# Mutating a nanobody against the putative lipoprotein VirB7

The target is the putative type IV secretion system lipoprotein VirB7 from Sphingobacterium: MKKSIFFLLVALALASCQSKEGKIFSFVEDFNNSEIVNPLIKQSKAYYINKREANIDFIFNAEDSVITNDILKKSFSSILGQVINAHPDLNTLVNDGVIFNLRIFNQFGTKVIESPLNKDNIKDLNVF

The starting nanobody, numbered sequentially rather than by an antibody scheme: EVQLVESGGGLVQAGGSLRLSCVASGIRVEKSTLAWYRQPPGNERDWVATIVLDDTYYADSVKGRFTVSRDNAKNTLYLQMNSLEPEDTATYYCWDLIFNIWGQGTLVTVSS

Predicted starting complex, target first:
């Protein structure tokens, strides 16, 4: 009886770890299957990194001179807020200790800005 | 749901002034990248001005005459247009970069 309860508790703990990792994989799959409805976003893609990390990349089509690298940098908080609002599971995963590295690239593949989204800073962005 | 609603257009004489408003819902104007565009009759939309954070950007054709600003309490973006010229005649649109949302537009007619 005590051994059976201990084994069950260990199995539940292991299932909880895989459930968190599975949720990260599910987020990545859902994000990558999402339709891009903004014509200024040439491509977006999420990457699983490990049990606690994923990346989210946006490549903007800034051929129009009015969407400069400076405007993209300054728009970063708004882009972050949009991602949080569109993906409720993101907020849950971040509060569970997952770090999402958000990266913005221009049409030439140059990284314009990168910042982590974590428990410490998501509160500031949720005011969005 | 994100919505932008322009108002304040009308008929004005050359040399006059007009202030356009863009009331937002579903977003905060102080945390958004917003722009004014205009479409002259029979032509394509032209960029007028952008505001992001506290920084403003203007098309050369309107620099010194037009000013963009916000009222955060009213969640409203403004375009103050001074020294209006007949060439400024257009339907003016408010636009959000991130959501790619346009307002319905407001017509400005500048008579000579």

All structures and binding effects described here are computed, and none is measured.

## Serine in place of Lys31

The binder's Lys31, in CDR1, rests against the target's Val127. What is the verdict on serine here?

Result: Detrimental, by prediction. The candidate cannot be placed reliably on the target, perhaps because serine is too short to reach Val127. The starting design remains the baseline.

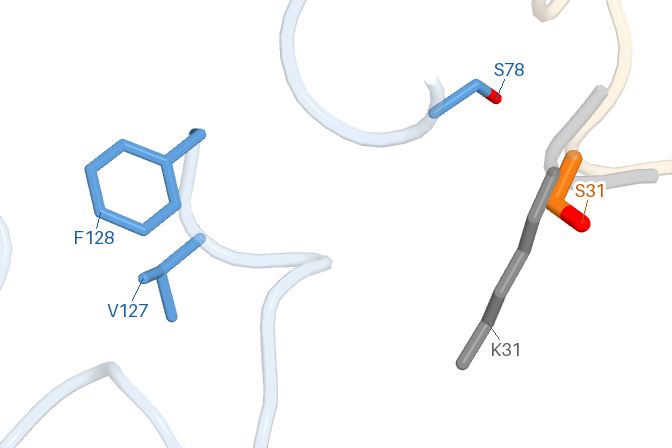
Serine in place of Lys31 near the target's Ser78, Val127 and Phe128, with the old side chain gray, the new one orange and target residues blue. These views use one predicted model apiece and draw its polar contacts as dashes; only those that persist from model to model count as bonds in the text.

## Phenylalanine in place of Tyr57

In CDR2, Tyr57 hydrogen-bonds to the target's Asp70 and Lys74 and lies against Ile71. How does phenylalanine affect affinity?

Result: Predicted affinity falls sharply, and no dependable binding arrangement emerges. Phenylalanine keeps the ring but lacks the hydroxyl, which suggests that the hydrogen bonds matter. Tyrosine stays.

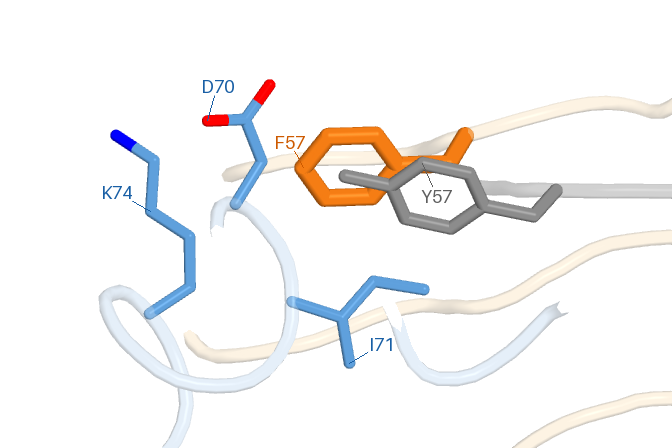
Phenylalanine in place of Tyr57, beside the target's Asp70, Ile71 and Lys74.

## Valine in place of Thr50

Thr50, in CDR2, only grazes the target's Ile71. Suppose valine were present: would the nanobody be a poorer binder?

Result: No, it is predicted to be a better one. Val50 settles against Ile71, and the binder's Lys31 picks up a contact with the target's Asn126. Exchanging a hydroxyl for a methyl group probably suits the nonpolar isoleucine. This candidate becomes the baseline.

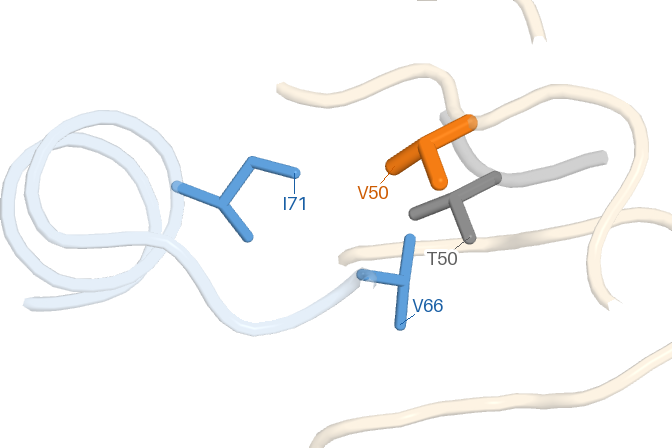
Valine in place of Thr50, beside the target's Val66 and Ile71.

## Glutamine in place of Val52

Val52, also in CDR2, leans on the target's Lys74. What is the verdict on glutamine?

Result: Strongly detrimental in the prediction, which leaves the binder's position uncertain. A longer, polar side chain may crowd the target helix where compact valine fits. Valine stays.

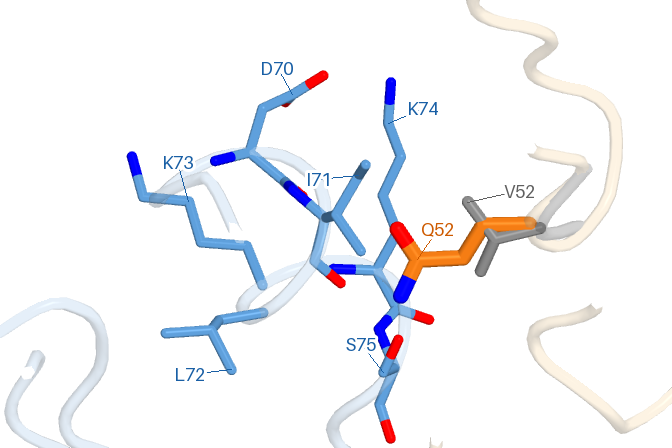
Glutamine in place of Val52, overlaid on the baseline pose near target residues Asp70 to Ser75.

## Phenylalanine in place of Leu97

In CDR3, Leu97 touches the target's Leu40 and Ile67. What does phenylalanine do to affinity?

Result: Computed affinity increases. Phe97 keeps both neighbors and also reaches the target's Phe60, Leu72 and Ser75, although the binder's Lys31 lets go of Asn126. The larger ring seems to fill a mostly hydrophobic pocket more completely. It joins Val50 in the baseline.

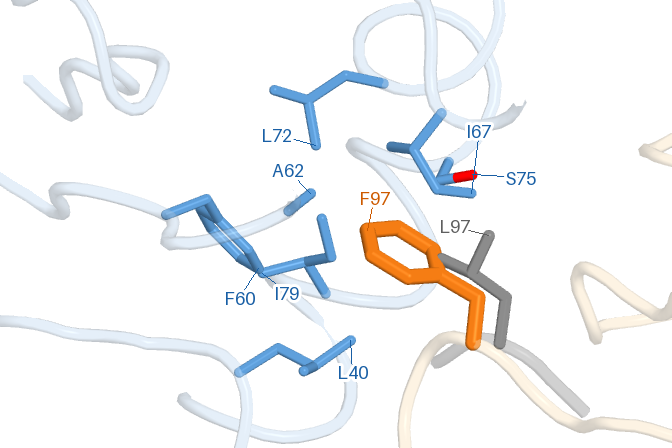
Phenylalanine in place of Leu97, among the target's Leu40, Phe60, Ile67, Leu72 and Ser75.

## Valine in place of Ile98

Ile98, in CDR3, sits against the target's Ser78, Ile79 and Gln82, and its backbone hydrogen-bonds to Asn38. Would valine make a poorer binder?

Result: No, it is expected to be about as good as before. Val98 retains these contacts and adds a backbone hydrogen bond to Gln82. Isoleucine's extra carbon appears dispensable, but the baseline is unchanged.

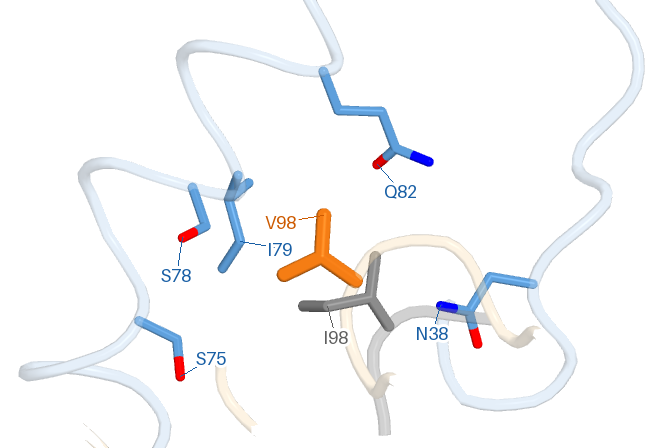
Valine in place of Ile98, near the target's Asn38, Ser78, Ile79 and Gln82.

## Lysine in place of Ile98

The same isoleucine meets the target helix at Ser78, Ile79 and Gln82. What is the verdict on lysine?

Result: Highly detrimental, as modelled, with no convincing complex. A site that accepts short, branched, nonpolar residues probably accommodates a long, charged one poorly. Isoleucine stays.

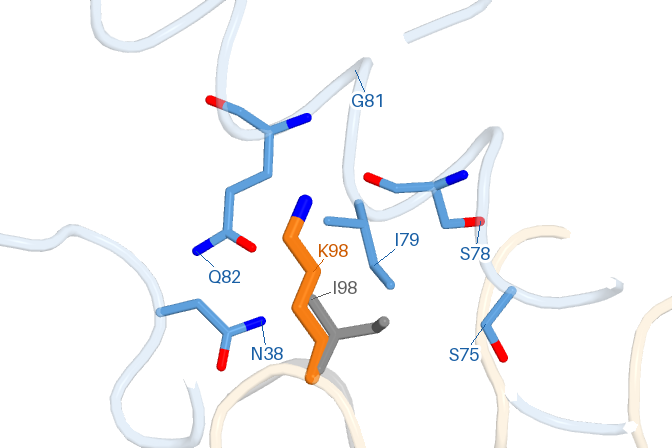
Lysine in place of Ile98, overlaid on the baseline pose near the target's Ser78, Ile79 and Gln82.

## Proline in place of Thr33

Thr33, in CDR1, hydrogen-bonds to the target's Ser75. How does proline affect affinity?

Result: Predicted affinity decreases. Pro33 touches Ser75 and Ser78 but loses the hydrogen bond. The binder's Phe97 trades the target's Phe60 and Leu72 for Ile71, and its Trp95 parts from Ile67. The missing bond and the disturbed CDR3 packing may both contribute. Threonine stays.

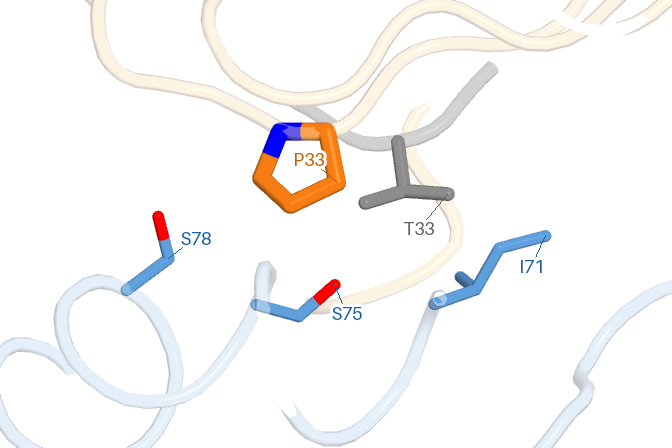
Proline in place of Thr33, near the target's Ile71, Ser75 and Ser78.

## Alanine in place of Asp55

In CDR2, Asp55 lies against the target's Lys74 and forms a salt bridge with it. Would alanine make a poorer binder?

Result: Yes, a much poorer one by prediction. Ala55 still touches Lys74, but the salt bridge disappears, as does the hydrogen bond from the binder's Tyr57 to that lysine. Phe97 gains contact with the target's Ile79, yet losing the polar pairing seems to count for more. Aspartate stays.

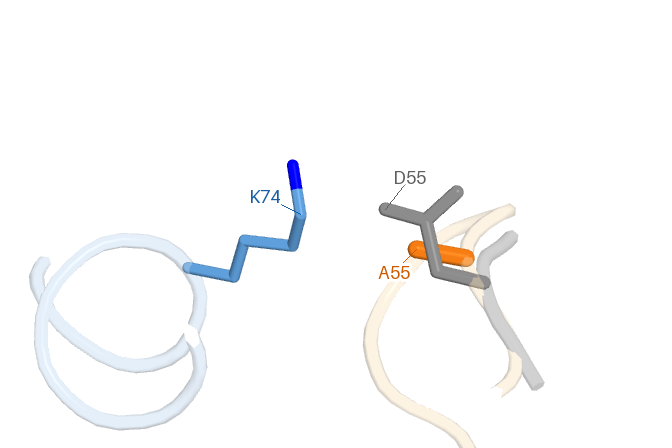
Alanine in place of Asp55, beside the target's Lys74.

## Isoleucine in place of Val50

In the current baseline, Val50 contacts the target's Val66 and Ile71. What is the verdict on isoleucine?

Result: Neutral, in the computation. Ile50 has the same neighbors, so either branched hydrophobic residue appears to serve this patch. Valine is retained.

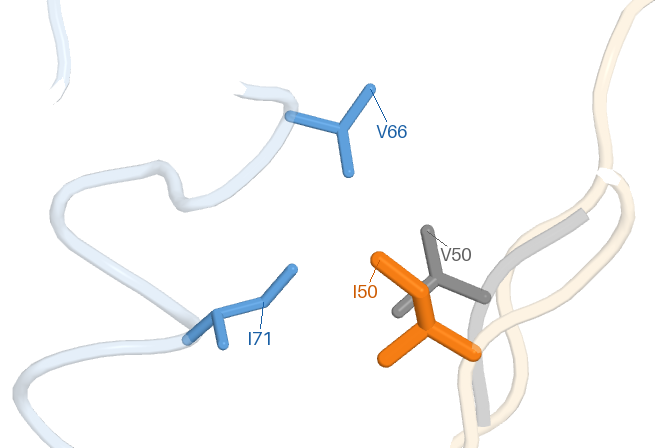
Isoleucine in place of Val50, beside the target's Val66 and Ile71.

## Arginine in place of Phe97

The binder's Phe97 nestles among the target's Leu40, Phe60, Ile67, Leu72 and Ser75. What does arginine do to affinity?

Result: Expected affinity drops steeply, and the modelled complex is unreliable. Burying a charge among largely nonpolar side chains is probably costly. Phenylalanine stays.

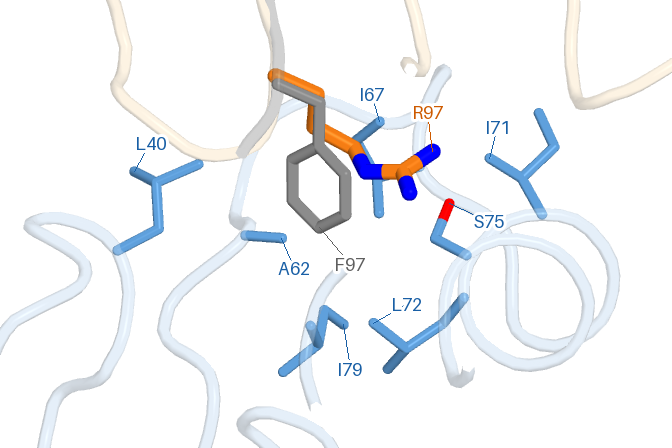
Arginine in place of Phe97, overlaid on the baseline pose near the target's Leu40, Ile67 and Leu72.

## Tryptophan in place of Tyr57

The binder's Tyr57 covers the target's Ile71 while hydrogen-bonding to Asp70 and Lys74. Would tryptophan make a poorer binder?

Result: Yes, the prediction is far poorer. Trp57 lies against Ile71 and Lys74 without either hydrogen bond. Together with the phenylalanine candidate, this suggests that an aromatic ring is insufficient without the hydroxyl. Tyrosine stays.

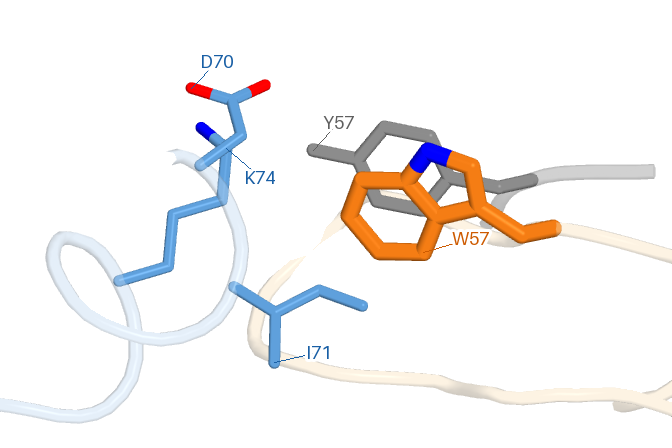
Tryptophan in place of Tyr57, beside the target's Asp70, Ile71 and Lys74.

## Lysine in place of Phe99

Phe99, in CDR3, rests on the target's Gln82. What is the verdict on lysine?

Result: Severely detrimental by prediction, with no trustworthy placement of the binder. The ring may supply a broad surface or help shape the loop, though its modest contact does not explain so large an effect. Phenylalanine stays.

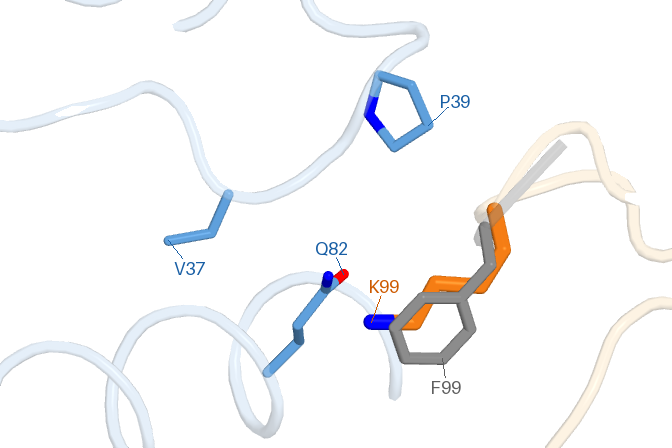
Lysine in place of Phe99, overlaid on the baseline pose near the target's Val37, Pro39 and Gln82.

## Tyrosine in place of Asn100

Asn100, in CDR3, touches Pro39 in a target loop. How does tyrosine affect affinity?

Result: Modelled affinity increases. Tyr100 contacts both Pro39 and Leu40, and its flat ring plausibly covers their nonpolar surfaces better than a small amide can. It enters the baseline alongside Val50 and Phe97.

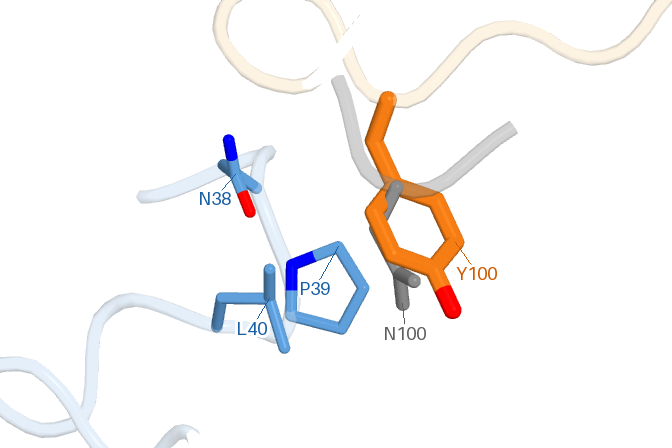
Tyrosine in place of Asn100, beside the target's Asn38, Pro39 and Leu40.

## Tyrosine in place of Phe97

The binder's Phe97 occupies the target pocket lined by Leu40, Phe60, Ile67, Leu72 and Ser75, and its backbone hydrogen-bonds to Asn38. Would tyrosine make a poorer binder?

Result: Yes, a far poorer one is predicted, and how it would sit is unclear. The added hydroxyl may lack room or a bonding partner in a pocket that accepts leucine and favors phenylalanine. The baseline stands.

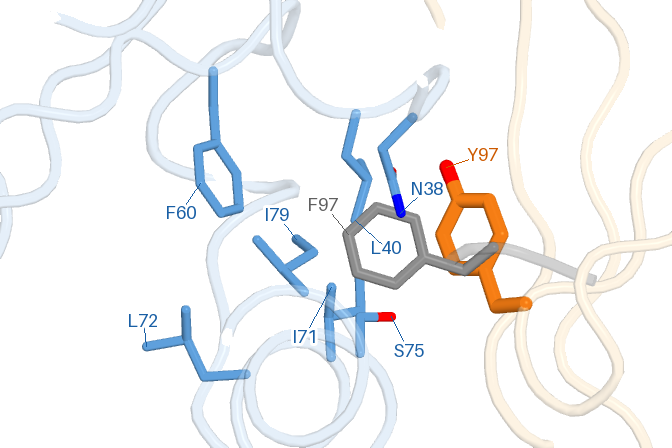
Tyrosine in place of Phe97, among the target's Leu40, Phe60, Leu72 and Ser75.

## Glutamine in place of Tyr100

The binder's Tyr100 lies over the target's Pro39 and Leu40. What is the verdict on glutamine?

Result: Strongly detrimental, as computed. Gln100 still touches both, but elsewhere the binder's Val50 leaves the target's Val66, Trp95 leaves Leu40, and Phe97 loses its backbone bond to Asn38. The ring may steady the wider interface better than either amide tried here. Tyrosine stays.

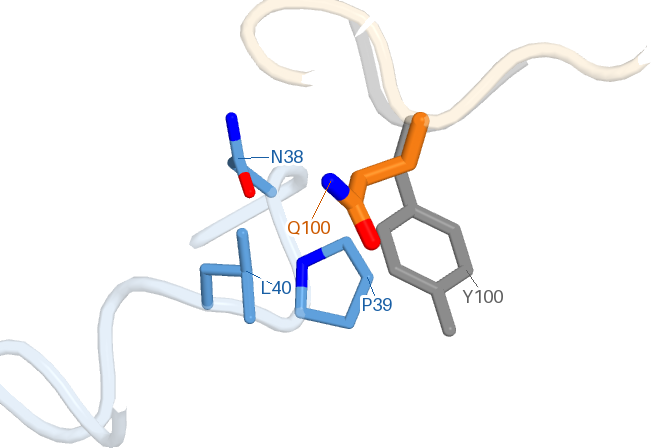
Glutamine in place of Tyr100, beside the target's Asn38, Pro39 and Leu40.

## Tyrosine in place of Asp55

The binder's Asp55 pairs with the positive charge of the target's Lys74. What does tyrosine do to affinity?

Result: Predicted affinity decreases greatly, and no credible arrangement is found. Small alanine and bulky tyrosine both fare badly, which points to the lost negative charge. Aspartate stays.

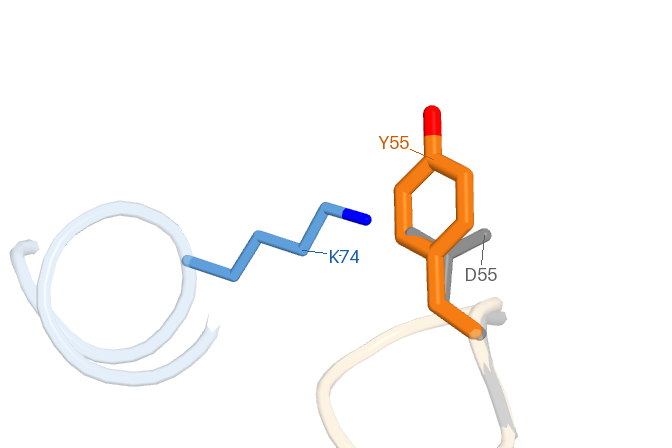
Tyrosine in place of Asp55, overlaid on the baseline pose beside the target's Lys74.

## Glutamine in place of Lys31

The binder's Lys31 contacts the target's Val127 and now also forms a backbone hydrogen bond to Ser78. Would glutamine make a poorer binder?

Result: Yes, it is expected to be much poorer, with its position on the target unresolved. Like serine, glutamine is shorter than lysine and uncharged. Reach or charge may matter, but the contacts do not settle which. Lysine stays.

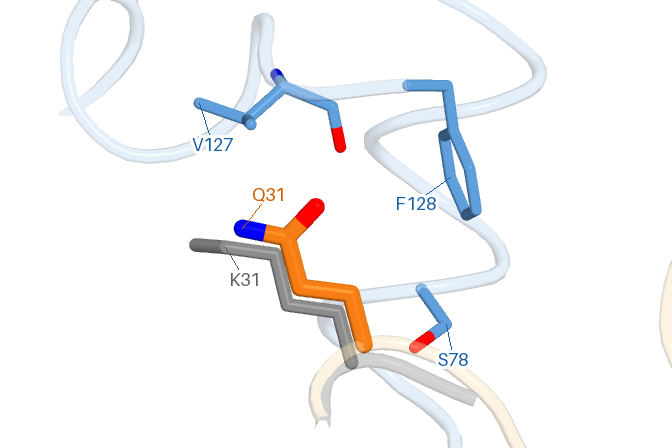
Glutamine in place of Lys31, overlaid on the baseline pose near the target's Ser78, Val127 and Phe128.

## The best design and what the target favors

The best design carries valine in place of Thr50, phenylalanine in place of Leu97 and tyrosine in place of Asn100: EVQLVESGGGLVQAGGSLRLSCVASGIRVEKSTLAWYRQPPGNERDWVAVIVLDDTYYADSVKGRFTVSRDNAKNTLYLQMNSLEPEDTATYYCWDFIFYIWGQGTLVTVSS

It is predicted to bind far better than the starting nanobody, although its modelled interface is only moderately certain.

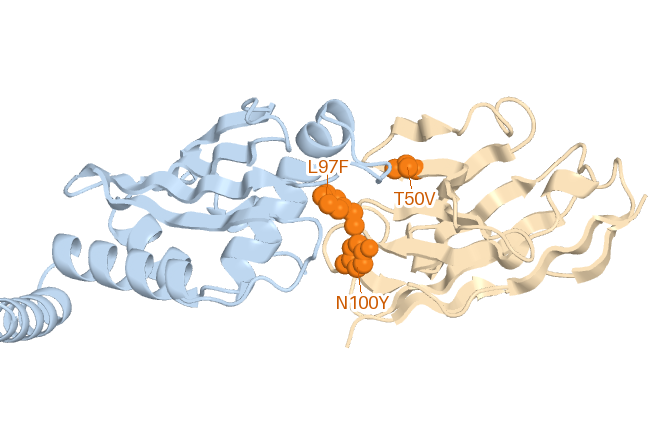
The final complex, with the target pale blue, the binder pale orange and the mutated side chains as orange spheres.

The predictions favor fuller coverage of the target's hydrophobic surfaces. That means phenylalanine at binder position 97 for the pocket around Leu40, Phe60, Ile67 and Leu72, and tyrosine at 100 over Pro39 and Leu40. Valine or isoleucine suits both position 50, against Val66 and Ile71, and position 98, against Ile79. The binder's Trp47 and Trp95 also contact this nonpolar region, and Leu53 touches the target's Lys74, but none was varied.

They also favor preserving the polar partners: the binder's Asp55 for the target's Lys74, Tyr57 for Asp70 and Lys74, and Thr33 for Ser75. The binder's Lys31, Val52 and Phe99 are best retained on the limited evidence available. The changes to avoid, as modelled, are positive charges at 97 through 99, a hydroxyl on the ring at 97, glutamine at 52 or 100, and any mutation that trades those polar bonds for packing alone.